Designing a minibinder against a fungal inhibitor I9 domain-containing protein

The target is an inhibitor I9 domain-containing protein from leotiomyceta.

Target sequence: MGTGAPRRSVIVTFPDDTPASVVEAAKKAITDAGGSITHSYNLIKGFAAEATTSSLNTVAALGVGYPPMIEDDQIVSIDDPDN

Starting binder: SLLKRELRRFLKRVLRENRDVRSPDELYEVIERALREIEREFGVRAGVQRIDSEDGREVVFLAKFERDGRTYLIEIIGRRPSPGEKFDKFITKQ

Backbone model:
């Protein structure tokens, strides 16, 4: 009964032709593991989330045929230098 | 990608020039105008989804850009201490 693995702030996106059931199963995998969905997108198949690494591994596995891109959400101020 | 960096830099500049916006609606107009300029300057199609927080202190804009079959996403977040106050922080995804 640990306090749990650290959660990562991520954005998860799927190919445009991904069935909605795959995207929703990915969200469920995250929430079942104690994570949360921060934003759901309608312009693209994807969402922002706070998720454990194990749940993100499950999300990647759900995407056979529709591989998701999972990016850490590195939020920076507009006053910070660009690359 | 190089294009995504240029798009983010453009949006950051617009936000810096418009720090005094007073509401989520005004911020949305600033962003929409910037997207039209970006479409012309960079030859992309652009769209935006606005997501307001339940407590009114945060508004998120997901900007979507398309060119040559490729899609680029940039998330813009405005935060304010309470509804009715000016935004005091603007954030983009790096």
């Amino acid at each position: 009964m640990g306090t749990g693995a650290p959660r990562r702030s991520v954005i998860v996106t799927f190919p445009d032709d991904t069935p909605a059931s795959v995207v929703e199963a990915a969200k469920k995998a995250i929430t079942d593991a104690g994570g949360s969905i921060t934003h759901s997108y309608n312009l693209i198949k994807g969402f922002a989330a706070e998720a454990t690494t194990s749940s993100l591994n499950t999300v990647a596995a759900l995407g056979v045929g529709y591989p998701p891109m999972i990016e850490d959400d590195q939020i920076v101020s507009i006053d910070d230098p660009d690359n | 990608s190089l294009l995504k960096r240029e798009l983010r830099r453009f949006l950051k500049r617009v936000l810096r020039e418009n720090r005094d916006v007073r509401s989520p609606d005004e911020l949305y107009e600033v962003i929409e105008r910037a997207l039209r300029e970006i479409e012309r300057e960079f030859g992309v199609r652009a769209g935006v989804q606005r997501i307001d927080s339940e407590d009114g202190r945060e508004v998120v804009f997901l900007a979507k850009f398309e060119r040559d079959g490729r899609t680029y996403l940039i998330e813009i977040i405005g935060r304010r201490p309470s509804p009715g106050e000016k935004f005091d922080k603007f954030i983009t995804k790096q």

All structures and binding outcomes here are computer predictions, and none has been measured in an experiment.

1. The Q49E+I77V variant is predicted to bind far better than the starting binder. In the binder's first strand, E49 lies against the target's Y41, N42 and L43, as glutamine did, but its hydrogen bonds shift from the backbone of S40 and N42 to that of N42 and L43. V77, in the third strand, meets the target's I75, whereas isoleucine had no steady contact. The binder's K89 also takes over from F90 in bonding to the backbone of target I78. Either replacement could account for the gain, and the pair becomes the template.

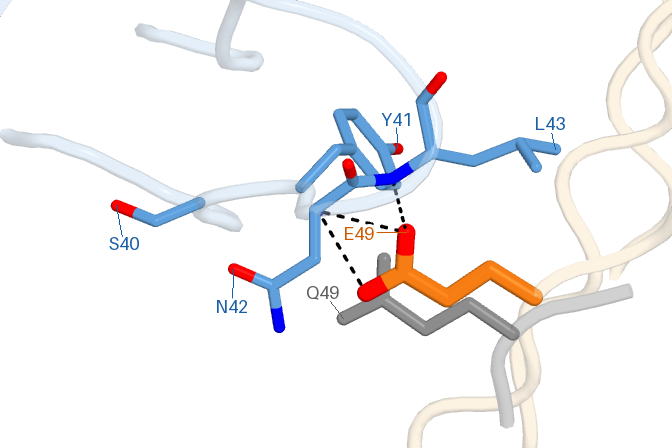
Q49E beside target S40, Y41, N42 and L43, with the old side chain gray, the new one orange and target residues blue. Dashes in these pictures mark polar contacts in a single prediction; only those that persist from model to model count as bonds in the text.

2. If K89F is made, binding is likely to be far poorer. In the fourth strand, phenylalanine keeps both the backbone hydrogen bond and the packing that lysine had with target I78, and the binder's T92 gains a hydrogen bond to target D73. These contacts do not explain the decline, and the template stands.

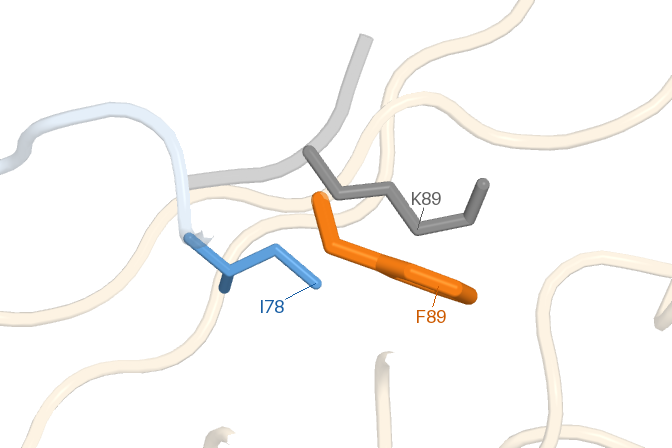
K89F beside target I78.

3. For the binder carrying I51W+E75N, predicted association is disfavored relative to the template. The larger W51, in the first strand, rests on the target's H39 instead of Y41. In the third strand, N75 replaces an acid near target D73 with a hydrogen-bonding partner, but gives up glutamate's bond to Y41 and contact with I11. Losing both contacts with Y41 may outweigh the relief of charge repulsion. Neither replacement is kept.

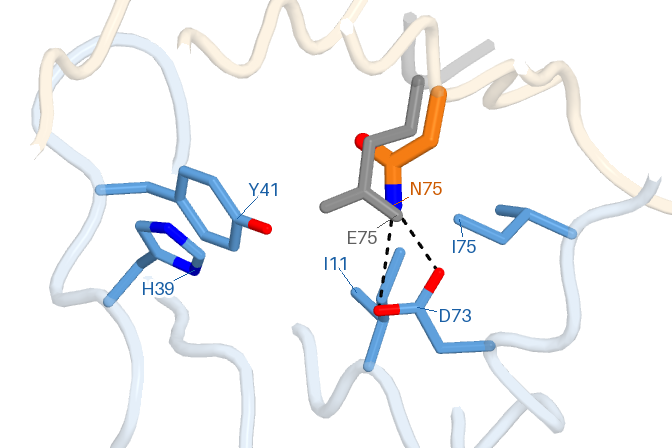
E75N among target I11, H39, Y41, D73 and I75.

4. The modelled interaction between the target and the R19I+I51V variant suffers greatly. Isoleucine cannot form the salt bridge that the binder's loop residue R19 made with target D79, and it finds no lasting partner. V51 still meets target Y41 and adds H39, while the binder's K89 loses its hold on target I78. Weaker anchoring around I78 and D79 is a plausible cause, though the replacements are not separated. The template is unchanged.

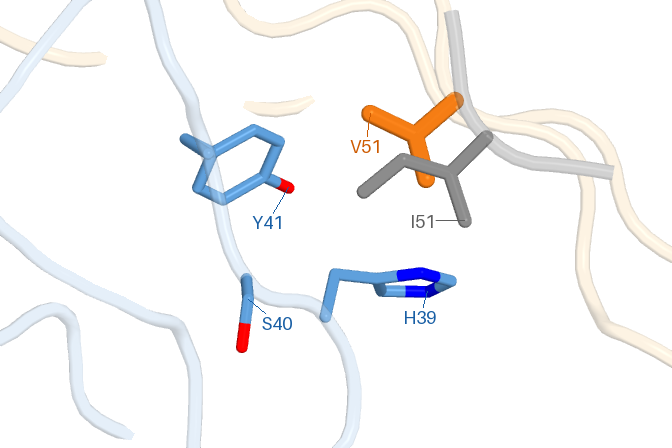
I51V beside target H39, S40 and Y41.

5. The P83S variant is predicted to bind better. Neither proline nor serine at this binder loop position makes steady contact with the target, although the binder's K64 gains a hydrogen bond to the backbone of target L43. Serine allows more backbone freedom than proline, so an indirect adjustment of the fold is possible. P83S joins the template.

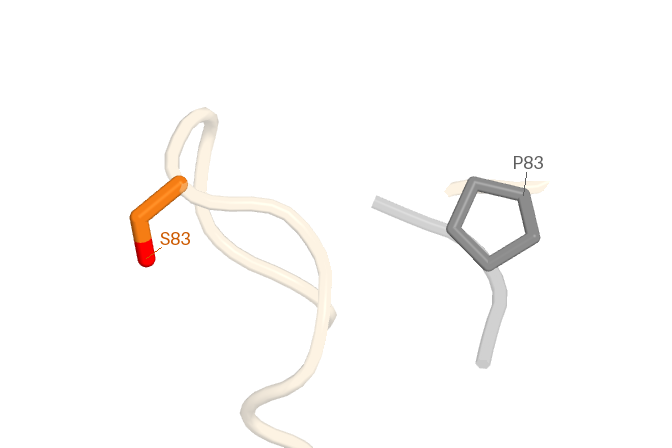
P83S, with the old binder overlaid on the new pose and no target residue near enough to draw.

6. With E32L, binding is likely to be comparable. This position in the binder's second helix has no lasting target contact with either side chain, which fits the indifference to exchanging a charge for a hydrophobic group. The template keeps E32.

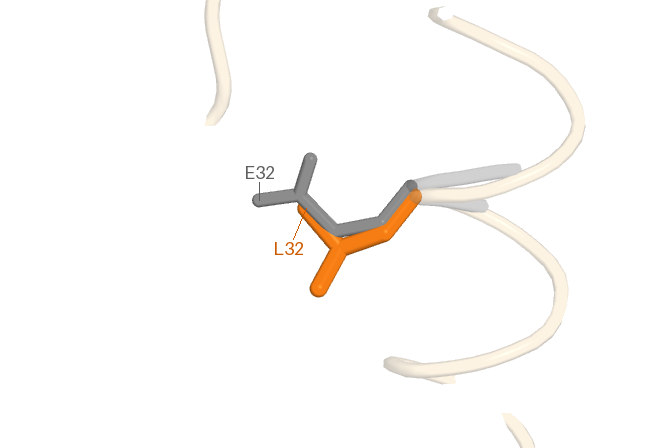
E32L, with no target residue near enough to draw.

7. For the binder carrying E49Q+F90L, computed association is strongly disfavored. Q49 returns to bonding with the backbone of target S40 and N42. L90, in the fourth strand, touches the same target residues as phenylalanine, I75, V76 and S77, but offers less surface. The binder's L62 and K64 both lose contact with target I44. Either replacement could be loosening the fit, and both are dropped.

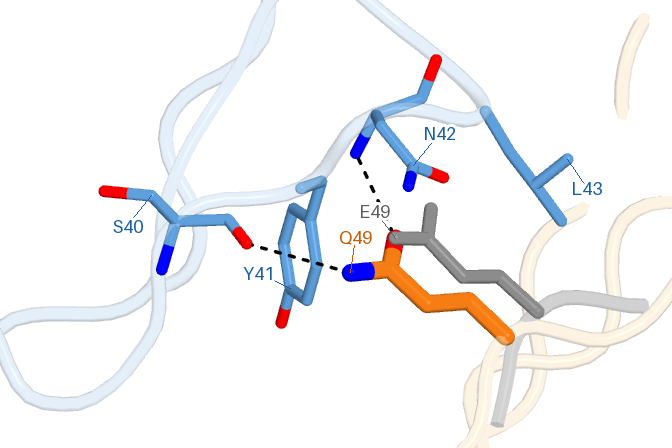
E49Q beside target S40, Y41, N42 and L43.

8. The predicted interaction with the E58V+R79N variant suffers greatly. E58, in the binder's second strand, only grazes target H39, and R79, in the third, only grazes target I75. Neither new side chain holds a contact, and the binder's K64 loses its bond to target L43. So few changes hardly explain so large a drop, though these charged residues might support the binder's own sheet. The template stands.

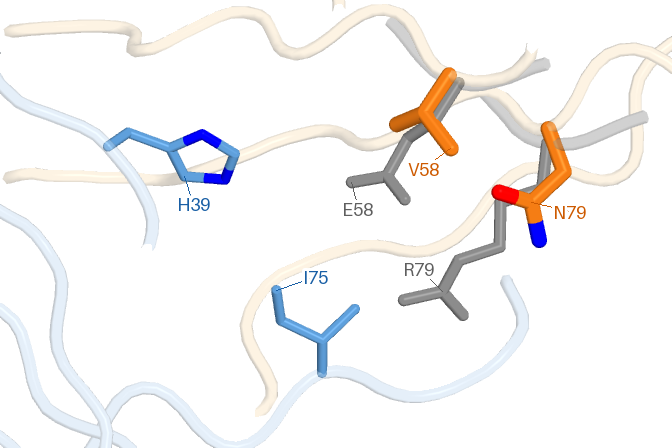
E58V+R79N near target H39 and I75.

9. The K89F variant, now built on the template containing S83, is predicted to bind about the same. F89 again preserves lysine's contacts with target I78. The binder's K12 and R16 no longer lie against I78, and K12 loses its bond to the backbone of target D80. The contrast with variant 2 suggests that this replacement's effect depends on its background. It is not adopted here.

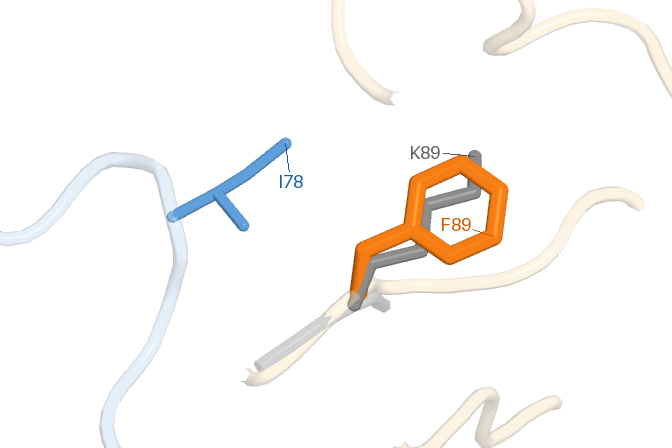
K89F beside target I78.

10. If L62I is made, binding is likely to be poorer. This second-strand residue contacts target Y41 and I44 in either form. Around it, the binder's K64 leaves target L43 and forms a salt bridge with D16, while the binder's L73 moves from target I44 to T13. Isoleucine branches closer to the backbone than leucine and may disturb its neighbors' fit on this hydrophobic patch. L62 stays.

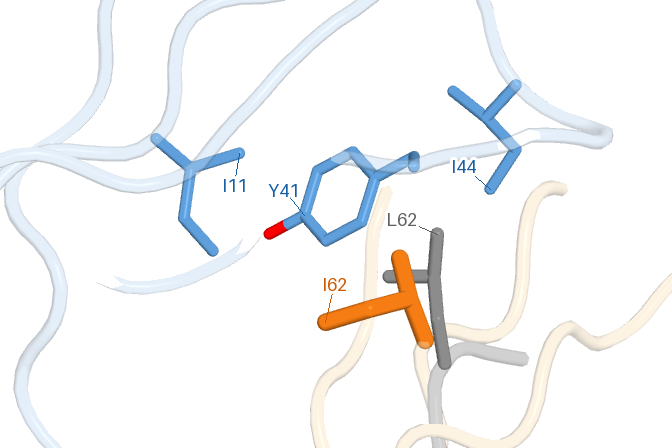
L62I beside target I11, Y41 and I44.

11. For the binder carrying R19V+K89M, predicted association is strongly disfavored. M89 retains lysine's contacts with target I78, but V19 merely brushes I78 and cannot pair with target D79. As in variant 4, removal of this salt bridge accompanies a large decline. That suggests a role for arginine, although a second replacement is present both times. The template is retained.

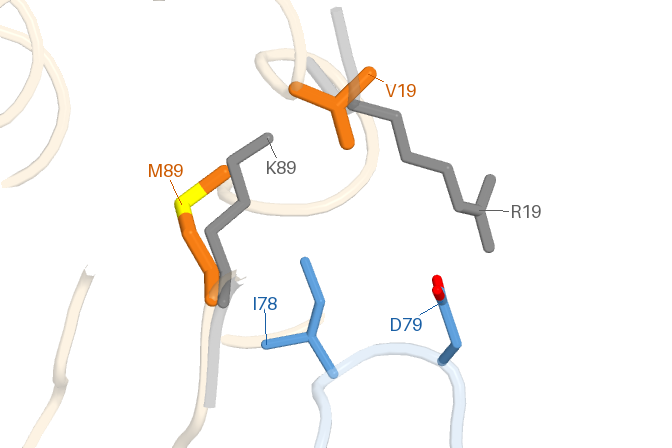
K89M+R19V beside target I78 and D79.

12. The modelled interaction with the V48Y variant suffers greatly. Valine, in the binder's first strand, lightly touches target L43. Tyrosine makes no steady contact, and the binder's K64 loses its bond to the L43 backbone. The bulky ring may distort the strand next to E49, though the contacts alone do not establish this. V48 stays.

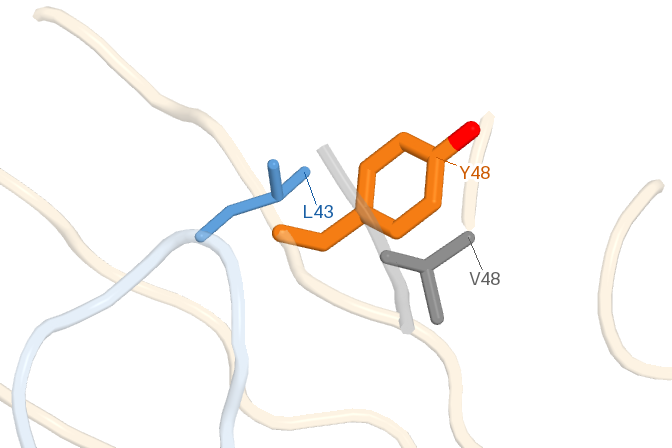
V48Y beside target L43.

13. The K12R+E75P variant is predicted to bind far worse. In the first helix, R12 keeps lysine's bond to the backbone of target D80, exchanges packing against I78 for a backbone bond, and reaches N83. P75 touches target I11 but loses glutamate's bond to Y41, and the binder's K64 leaves target L43. Proline lacks the amide hydrogen used in strand pairing, making it a likely but unproven cause. Neither replacement is kept.

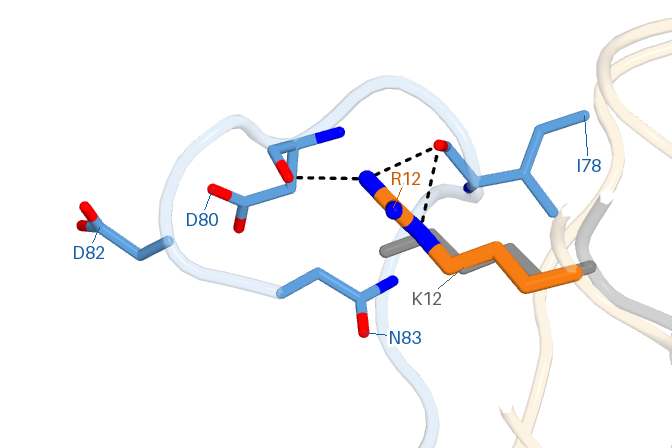
K12R beside target I78, D80, D82 and N83.

14. If E75K+K89F is made, binding is likely to be better. E75 bonded to target Y41 but placed a negative charge near D73. K75 instead forms a salt bridge with D73 and lies against target I75. F89 maintains the contacts with target I78, and the binder's K64 gains a salt bridge to target D16. Because K89F alone was neutral on this same template, the gain points to E75K, probably through turning repulsion into attraction. Both replacements enter the template.

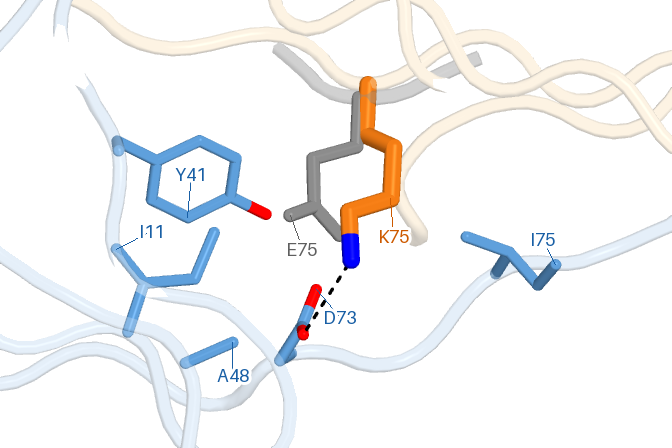
E75K among target I11, Y41, A48, D73 and I75.

15. For the binder carrying R16F, predicted association is on par with the template. In the first helix, phenylalanine gives up arginine's hydrogen bond to the backbone of target I78 and only skims I78 and D79. The binder's K12 regains contact with I78, which may compensate. The template keeps R16.

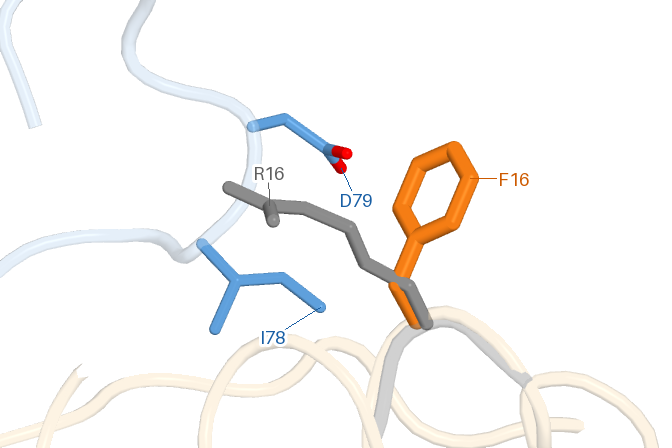
R16F beside target I78 and D79.

16. The computed interaction with the L73W+K93H variant suffers greatly. Leucine, in the third strand, nestles against target I44 and M69, whereas tryptophan loses both and just reaches E71. The binder's K64 also loses contact with target L43. H93, near the binder's end, preserves lysine's backbone bond to target Q74 and contacts with Q74 and V76. Poor accommodation of tryptophan is thus the likelier cause, though it is not tested alone. Both replacements are dropped.

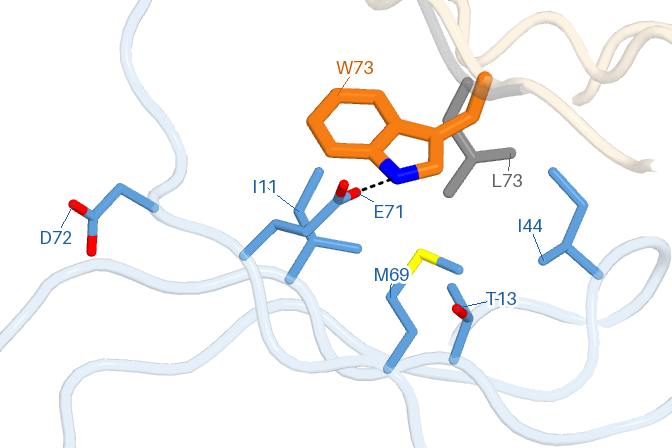
L73W among target I11, T13, I44, M69, E71 and D72.

17. The K75Y variant is predicted to bind far worse. Tyrosine touches target I11 but loses lysine's salt bridge with D73 and contact with target I75. Together with variant 14, this suggests that a positive charge serves the position better than an aromatic ring. K75 stays.

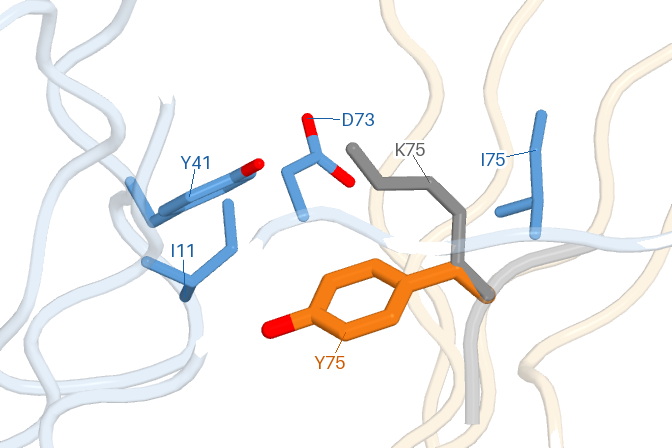
K75Y among target I11, Y41, D73 and I75.

The best design overall is variant 14, which carries Q49E+E75K+I77V+P83S+K89F. It is predicted to bind far better than the starting binder, with a confidently modelled interface.

Final binder: SLLKRELRRFLKRVLRENRDVRSPDELYEVIERALREIEREFGVRAGVERIDSEDGREVVFLAKFERDGRTYLIKIVGRRPSSGEKFDFFITKQ

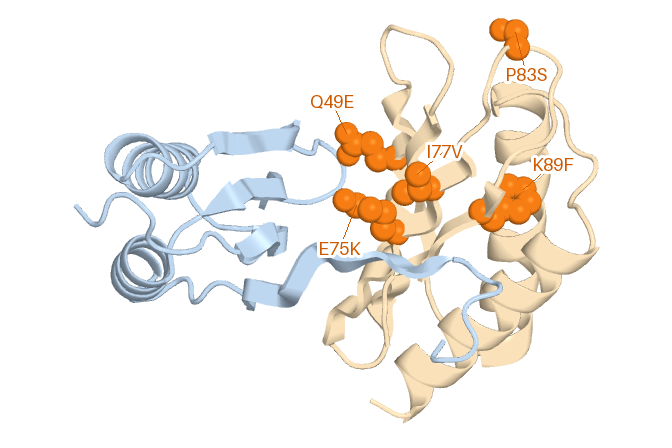
The final complex, with the target pale blue, the binder pale orange and side chains that differ from the start as orange spheres.

The predictions favor a binder that pairs its backbone with the target's Q74, V76 and I78, here through K93, I91 and F89, while V77 and F90 cover target I75. They also favor closely fitting aliphatic side chains, I51, L62 and L73, over the patch formed by target Y41, I44 and M69, with E49 bonding to the backbone of target N42 and L43. Positive side chains suit the nearby acids, particularly binder K75 opposite target D73 and, less certainly, binder R19 opposite target D79.

The predictions argue against glutamate or tyrosine at binder position 75, isoleucine at 62 and tyrosine at 48. Proline at 75, tryptophan at 51 or 73, and loss of R19 also look unfavorable, although each is seen only alongside another replacement. Away from the interface, serine is favored over proline at binder position 83.